A nanobody against bacterial isoprenyl transferase

Our target is a bacterial isoprenyl transferase, an enzyme that builds chains from isoprene units. The site we are looking at is largely helical, bordered by a short stretch of strand and some loops. Structures and outcomes alike are computed, so every statement about binding rests on a prediction and none on a measurement.

Here is the target: MPNHVAIVMDGNGRWATQRGLRRTEGHKMGEAVVIDIACGAIELGIKWLSLYAFSTENWKRSAEEVRFLMGFNRDVVRRRRENLKEMGVRIRWVGSRPRLWRSVINELAVAEQMTKYNDVITINYCVNYGGRTEIADATRQIAREVAAGRLNPERISESTISRYMQRPDIPDVDLFLRTSGEQRSSNFMLWQAAYAEYIFQDKLWPDYDRRDLWAACEEYASRNRRFGSA

And here is the starting nanobody: DVQLVESGGGLVQAGGSLRLSCAASGFTDDDLIDYWGRQAPGKGREWVSGIIPEDDFAAYASSVKGRFTISRDNAKNTLYLQMNNLKPEDTALYYCAKALIGPPPREYWGQGTQVTVSS

Here is the predicted structure of the unmutated complex.
């Protein structure tokens, strides 16, 4: 089984549009899916789950949808954090502060503190996340350390970059999943997923459940058996 | 140099009250989140309560909600925990902490102050 699974939870808007509903209805349906997938990941023994909840590119959506997504993320965290704590989930925010609502940051901060000693599974809730932004911020901090004489530029390595990521303890992604049929990373986990197996699934996120996660993990295991026998 | 110093612990009978203080010095970062944790003998560490400076937004563990109140005096750089209706299961080493959420994450801890609640 993979140790770290990253998921681009795509298709909420399309799911709603196909049914003549507002895009916000698709996002509402996706909340229960997140909980089901967290449960399924625990059952499979996955230790790290990274969920792409809001990207830095999502600010380009309509103001109505952006406001809905900000309130929705705040409210989902508030509604679910006690249950997640009881499940043994360590939840934490990965992402950038600019433009993100203070109320979202506050709810994520409380949830992170409440669950920090849990060890069944770690969930990275990625809100206002962009992989390019993460690398640019790491680069800026490395440059400042060099200018201050605390870091030798001739000794900068891949491990140096990893130490300056937003959460240095995140292990490399083993399995990168994306729903809704699109075959691209969309700026998610760019550094951490450099060696990931990528599986792209056609199902829209509101229709997804833990059985789809199980199937993806079986495919992952199949790829590793073929590689190991080569 | 940064420092967190807890005080106000002691021995108290069940049903009693204590007020813990945490004096902070040397901190220049505005984005730190203040919280109290505790560790009972033979048990893991437990988050008790946290507060966010700009909002005075406070949150509590279910085991202490309604009995404990976190507060902060910004002028004195001091974090407080008012503990009312104390129970024997509240017996623990109480420590304050400051956390920077973001890259890189950092945490700072006090030494702790002992609270012992007799039945």
């Amino acid at each position: 089984m993979p140790n770290h699974v990253a998921i681009v939870m795509d298709g909420n808007g399309r799911w709603a549009t196909q049914r003549g509903l507002r895009r916000t209805e698709g996002h509402k349906m996706g909340e229960a899916v997140v909980i089901d997938i967290a449960c399924g990941a625990i059952e499979l023994g996955i230790k790290w789950l990274s969920l792409y909840a809001f990207s830095t590119e999502n600010w380009k959506r309509s103001a109505e949808e952006v406001r809905f997504l900000m309130g929705f993320n705040r409210d989902v965290v508030r509604r679910r954090r006690e249950n997640l704590k009881e499940m043994g989930v360590r939840i934490r925010w990965v992402g950038s502060r600019p433009r993100l609502w203070r109320s979202v940051i506050n709810e994520l901060a409380v949830a992170e503190q409440m669950t920090k000693y849990n060890d069944v599974i770690t969930i990275n809730y990625c809100v206002n996340y962009g992989g390019r932004t993460e690398i640019a911020d790491a680069t800026r901090q490395i440059a400042r350390e060099v200018a201050a004489g605390r870091l030798n530029p001739e000794r900068i390595s891949e491990s140096t970059i990893s130490r300056y990521m937003q959460r240095p303890d995140i292990p490399d992604v083993d399995l990168f999943l994306r729903t809704s049929g699109e075959q691209r990373s969309s700026n998610f986990m760019l550094w951490q997923a450099a060696y990931a197996e990528y599986i792209f699934q056609d199902k829209l996120w509101p229709d997804y459940d833990r059985r789809d996660l199980w199937a993806a993990c079986e495919e992952y295991a199949s790829r590793n058996r073929r590689f190991g026998s080569a | 140099d940064v420092q967190l110093v807890e005080s106000g612990g002691g021995l108290v009978q069940a049903g009693g009250s204590l007020r813990l203080s945490c004096a902070a010095s040397g901190f220049t970062d505005d984005d730190l989140i203040d919280y109290w944790g505790r560790q009972a003998p033979g048990k893991g560490r437990e988050w008790v309560s946290g507060i966010i400076p700009e909002d005075d937004f406070a949150a509590y563990a279910s085991s202490v909600k309604g009995r404990f109140t976190i507060s902060r005096d910004n002028a004195k750089n001091t974090l407080y925990l008012q503990m009312n209706n104390l129970k024997p299961e509240d017996t623990a080493l109480y420590y304050c902490a400051k956390a920077l959420i973001g890259p890189p994450p950092r945490e700072y801890w006090g030494q702790g102050t002992q609270v012992t609640v007799s039945s």

Residues are numbered sequentially along each chain, without an antibody scheme. Each variant is made from the best design so far, the incumbent, and compared with it.

We begin with I33V in CDR1 and P105W in CDR3, and the variant ranks better. Valine only grazes the target's Ala109, where isoleucine rested against it. Tryptophan, though, lies against the target's Trp93, Gln166 and Arg167, a patch that proline hardly reached. The binder's Asp31 also gains a salt bridge to the target's Arg97. The broad ring is the likelier cause, but the changes come together, and both carry forward.

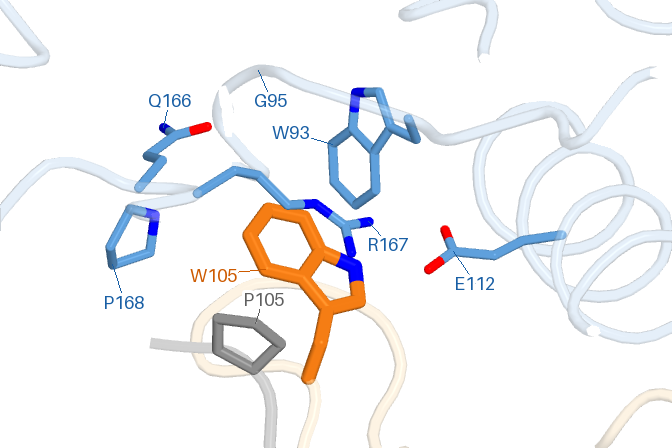
P105W near the target's Trp93, Gln166 and Arg167, with the old side chain gray, the new one orange and target residues blue. The close-ups each come from a single predicted structure, whose polar contacts are dashed; only those that persist from model to model count as bonds in the text.

Next come D31Y in CDR1 and W105K, a pair predicted to bind far worse. Asp31 formed salt bridges with the target's Arg97 and Arg102, and Trp105 covered the patch beside Arg167. No reliable pose emerges, so we can only infer that removing an acid and adding a base suits these arginines poorly.

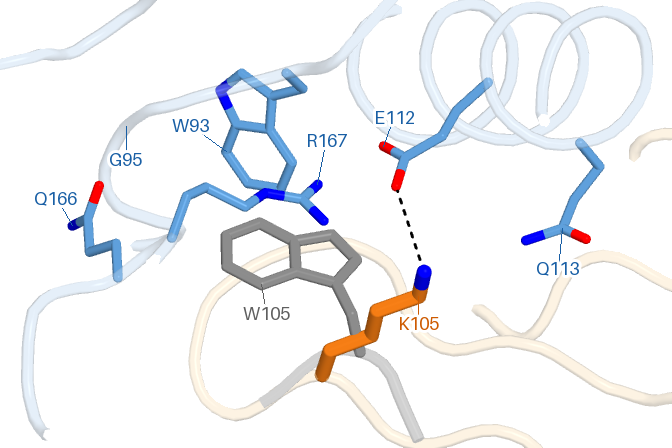
W105K beside the target's Trp93, Gln166 and Arg167.

E107W, in CDR3, ranks far worse. The binder's Glu107 made a salt bridge to the target's Lys116 and a hydrogen bond to its Gln113. Tryptophan is bulky and has no charge to offer the lysine, which may be why the nanobody can no longer be placed with confidence.

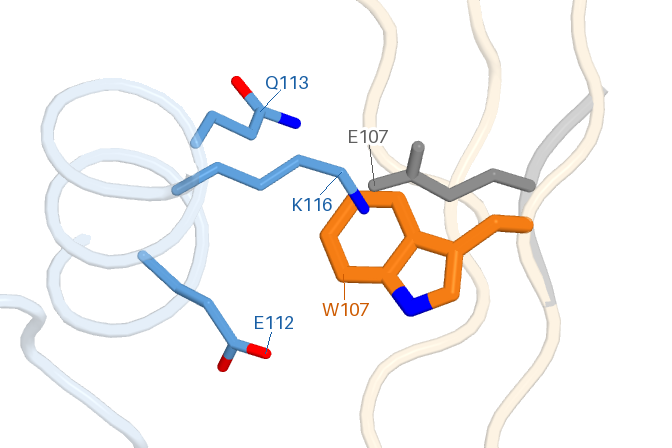
E107W with the target's Glu112, Gln113 and Lys116.

Combining Y35L in CDR1 with E107L is predicted to diminish binding sharply. Both original side chains made polar contacts with the target's Gln113 and Lys116, which leucine cannot reproduce. The pose is uncertain, and we cannot divide the blame between the changes.

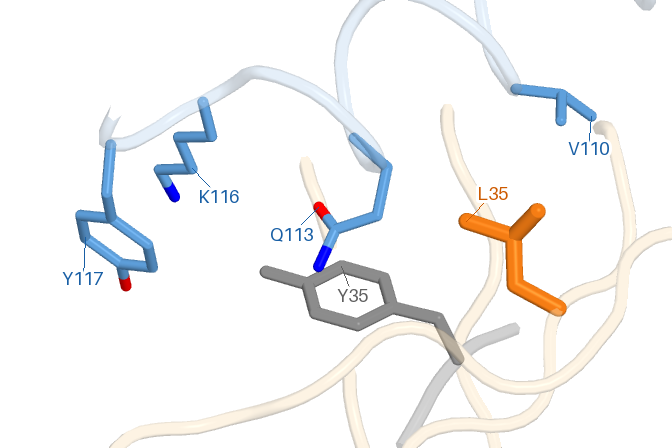
Y35L near the target's Gln113, Lys116 and Tyr117.

With P53G in CDR2 and G102R in CDR3, the design ranks worse. Position 53 has no lasting contact with the target either way. The binder's new Arg102 presses against the target's Arg97, which glycine only brushed, while Asp31 loses its packing there. Crowded positive charges could be responsible, as could a looser CDR2 without its proline.

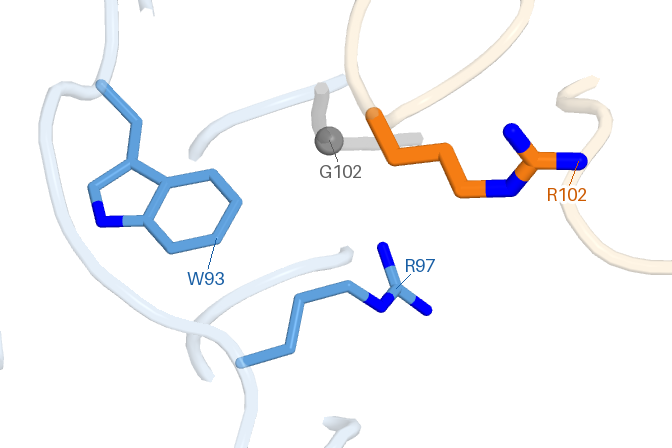
G102R beside the target's Trp93 and Arg97.

Now take E107R, which is predicted to bind far worse. It replaces the acid that paired with the target's Lys116 with a positive side chain, and no dependable pose results. Repulsion may contribute, but neutral tryptophan also fares badly here, so the lost salt bridge is the simpler reading.

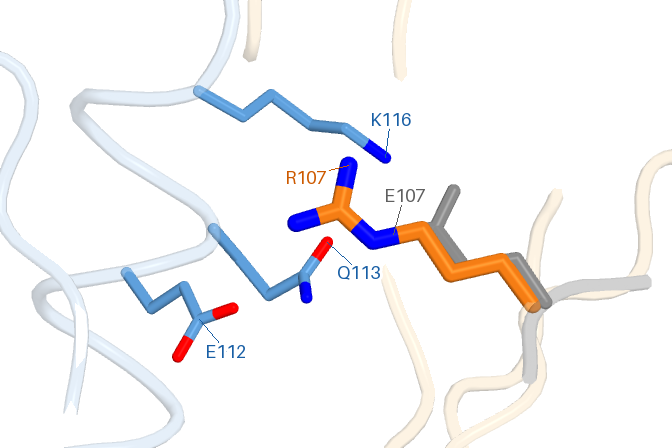
E107R laid onto the earlier design's pose, with the target's Glu112, Gln113 and Lys116.

W105Q ranks about the same as the incumbent. Glutamine gives up the ring's packing against the target's Trp93, Gln166 and Arg167, and instead hydrogen bonds to its Glu112 and Arg167. Apparently polar contacts can stand in for a broad surface on this patch. The incumbent keeps Trp105.

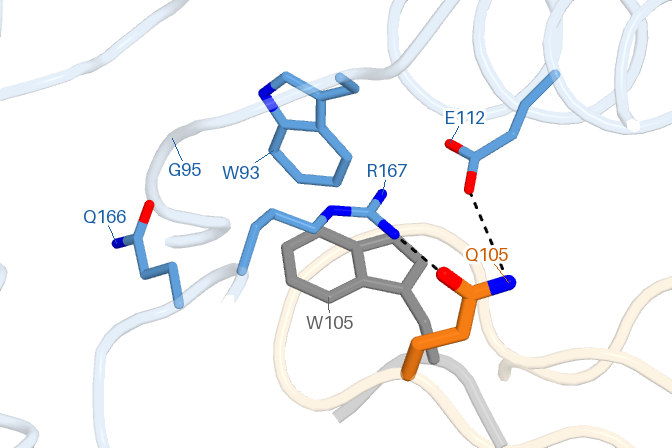
W105Q among the target's Trp93, Glu112, Gln166 and Arg167.

For E107Y, the prediction is far worse binding. Tyrosine can form hydrogen bonds, as glutamate did with the target's Gln113, but it cannot form the salt bridge to Lys116. The model finds no convincing pose, which again suggests that the negative charge matters.

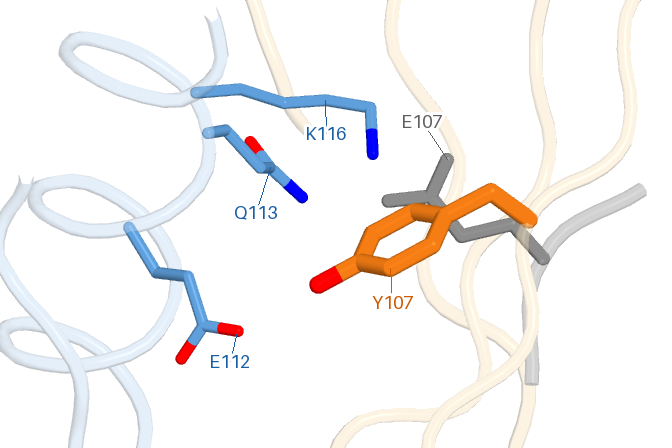
E107Y with the target's Glu112, Gln113 and Lys116.

W105K on its own ranks far worse. There is no trustworthy pose to inspect, but the ring that met the target's Trp93, Gln166 and Arg167 is gone. Since glutamine is tolerated, losing the ring cannot be the whole story, and a positive charge near Arg167 is a plausible culprit. This change would suffice to explain the earlier pair, leaving the effect of D31Y unknown.

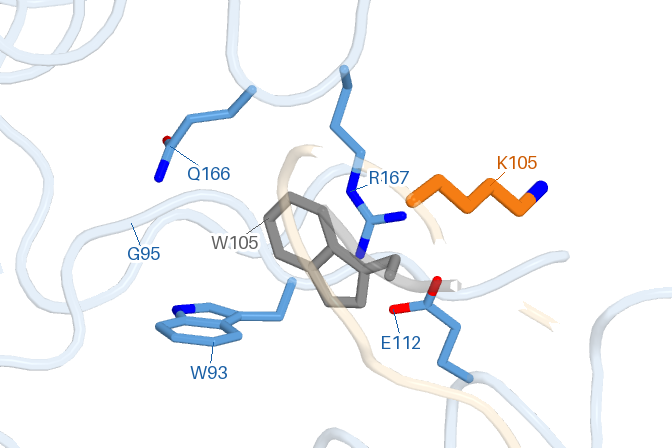
W105K near the target's Trp93, Glu112, Gln166 and Arg167.

Together, F57D in CDR2 and P103E in CDR3 are predicted to diminish binding greatly. Phe57 leaned on the target's Arg78, and Pro103 on its Gln166. With acids in their place, the pose becomes unreliable. Negative charge evidently does not help everywhere on this arginine-rich site, perhaps because packing or loop shape matters more at these positions.

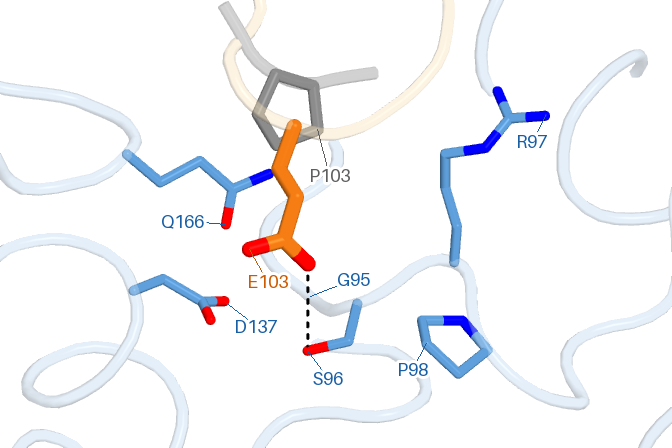
P103E near the target's Arg97, Asp137 and Gln166.

Y35F leaves the ranking essentially unchanged. Removing the hydroxyl removes hydrogen bonds to the target's Gln113 and Lys116, while the ring still rests on Gln113. Those bonds therefore seem to add little. Tyr35 stays in the incumbent.

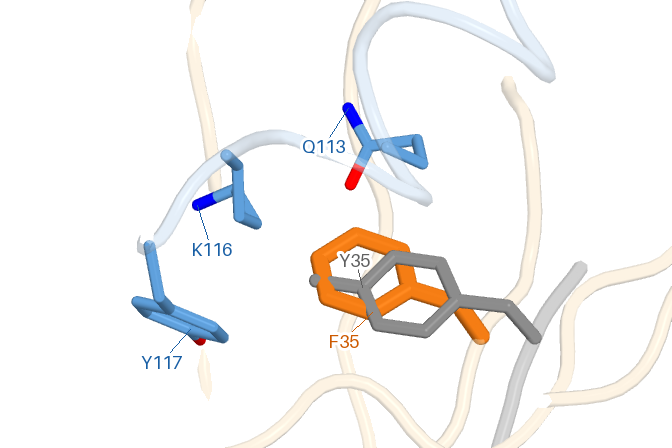
Y35F beside the target's Gln113, Lys116 and Tyr117.

The variant carrying F57R and W105L ranks worse. Arg57 keeps contact with the target's Arg78 and forms a salt bridge with the target's own Glu107, but sits close to the like charges of Arg78 and Arg81. Leu105 merely skims the target's Glu112 and Arg167. Elsewhere, the binder's Leu100 gains packing on the target's Arg97 as Asp31 loses it, and framework Tyr95 loses its hydrogen bond to the target's Tyr117. Either change could account for the decline.

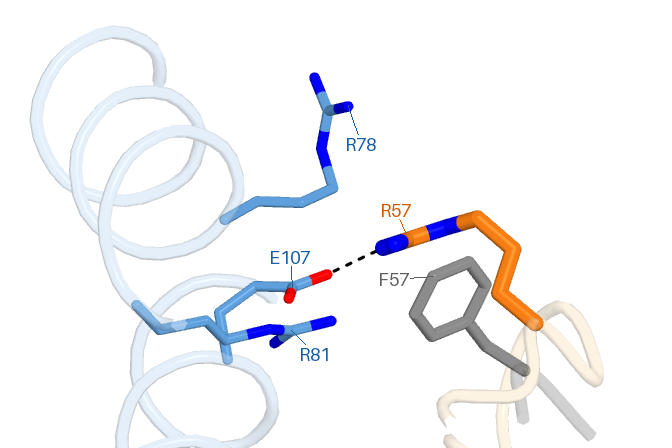
F57R with the target's Arg78, Arg81 and Glu107.

Back in CDR1, V33Y ranks far better. Where valine scarcely reached the target's Ala109, tyrosine lies along the helix at Ile105, Asn106 and Ala109, and hydrogen bonds to the target's Arg102 and Asn106. A long ring with a polar tip seems well matched to this mixed surface. In CDR3, Ile101 now meets the target's Trp93, and the backbones of Gly102 and Pro103 hydrogen bond to its Arg97. Tyr35 loses its bond to the target's Gln113. This variant becomes the incumbent.

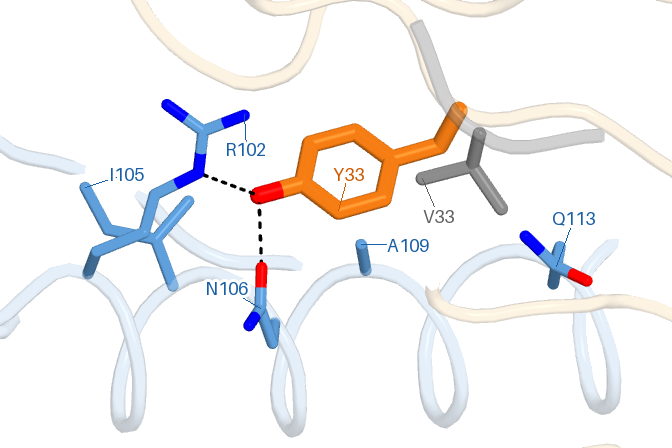
V33Y beside the target's Arg102, Ile105, Asn106 and Ala109.

Adding D31E in CDR1 and I51F in CDR2 gives a design predicted to bind worse. The longer acid keeps the salt bridge to the target's Arg102 but loses the one to Arg97, and the binder's Glu107 no longer packs against the target's Lys116. Aspartate's reach may fit better. Position 51 makes no stable target contact before or after, so the contacts cannot tell us its part.

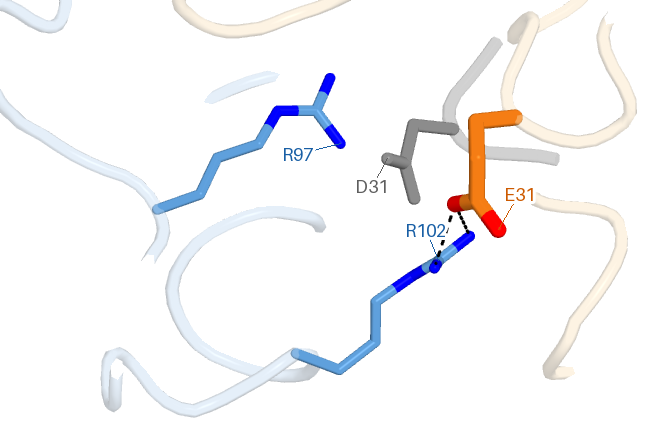
D31E with the target's Arg97 and Arg102.

G50S and F57Y, both in CDR2, are predicted to boost binding. Glycine hardly met the target's Gln113, whereas serine hydrogen bonds to it and nestles against Val110. Tyr57 keeps the ring on the target's Arg78 and adds a hydrogen bond to Arg81. Each new hydroxyl appears to find a partner, though neither is tested alone. Both changes carry forward.

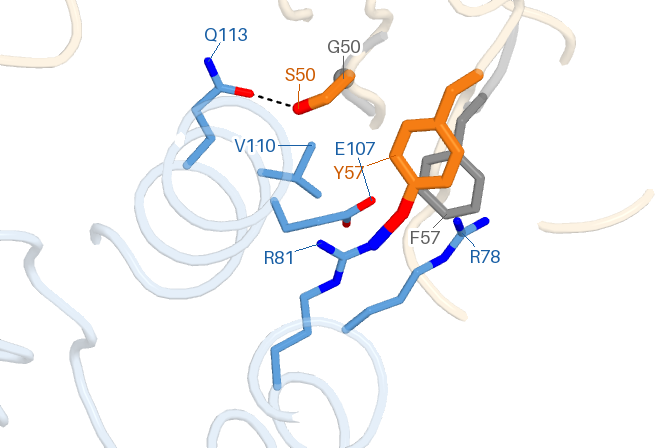
F57Y and G50S with the target's Arg78, Arg81, Val110 and Gln113.

With W105G, the design ranks far worse. Tryptophan here covered the target's Trp93, Val94, Gln166 and Arg167, while glycine only brushes Arg167. The losses spread: Tyr33 stops packing against the target's Asn106, Ile101 leaves its Ile105, and Gly102 loses the backbone bond to its Arg97. A suitable side chain at 105 may help seat the neighboring residues too.

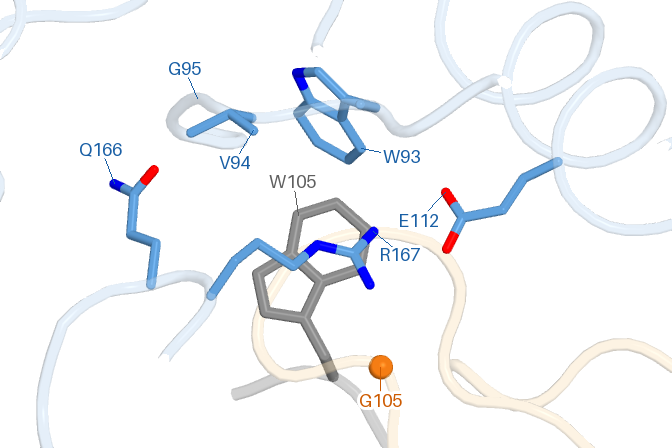
W105G near the target's Trp93, Val94, Gln166 and Arg167.

The best design overall therefore differs from the start by I33Y, G50S, F57Y and P105W. It ranks far better than the start, and its interface is predicted with confidence.

Here is its sequence: DVQLVESGGGLVQAGGSLRLSCAASGFTDDDLYDYWGRQAPGKGREWVSSIIPEDDYAAYASSVKGRFTISRDNAKNTLYLQMNNLKPEDTALYYCAKALIGPPWREYWGQGTQVTVSS

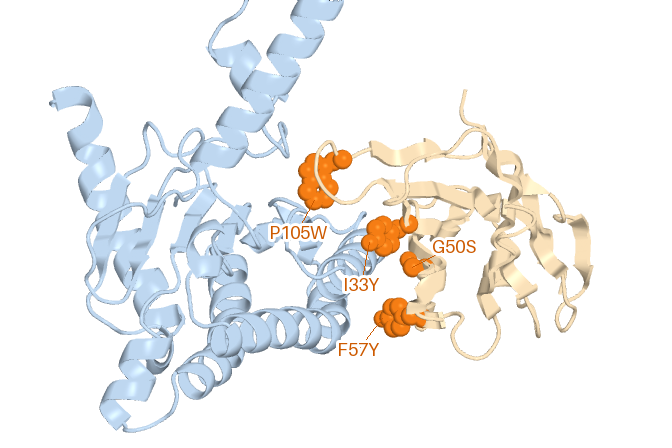
The whole final complex, with the target pale blue, the binder pale orange and side chains that differ from the start as orange spheres.

So what does this target want? The predictions favor tyrosine at binder position 33 to lie along the helix, and glutamate at 107 to pair with the target's Lys116. At 105 they favor tryptophan for packing, with hydrogen-bonding glutamine about as good where it is tried. Paired changes give more tentative support to Asp31 by the target's Arg97 and Arg102, a small polar serine at 50, and tyrosine at 57. At 35, the aromatic ring serves with or without its hydroxyl.

The predictions disfavor an aromatic or positive replacement for the binder's Glu107, and lysine or glycine at 105. Less certainly, they argue against new arginines at 57 or 102, next to the target's own, and against trading the packing at 57 and 103 for acids.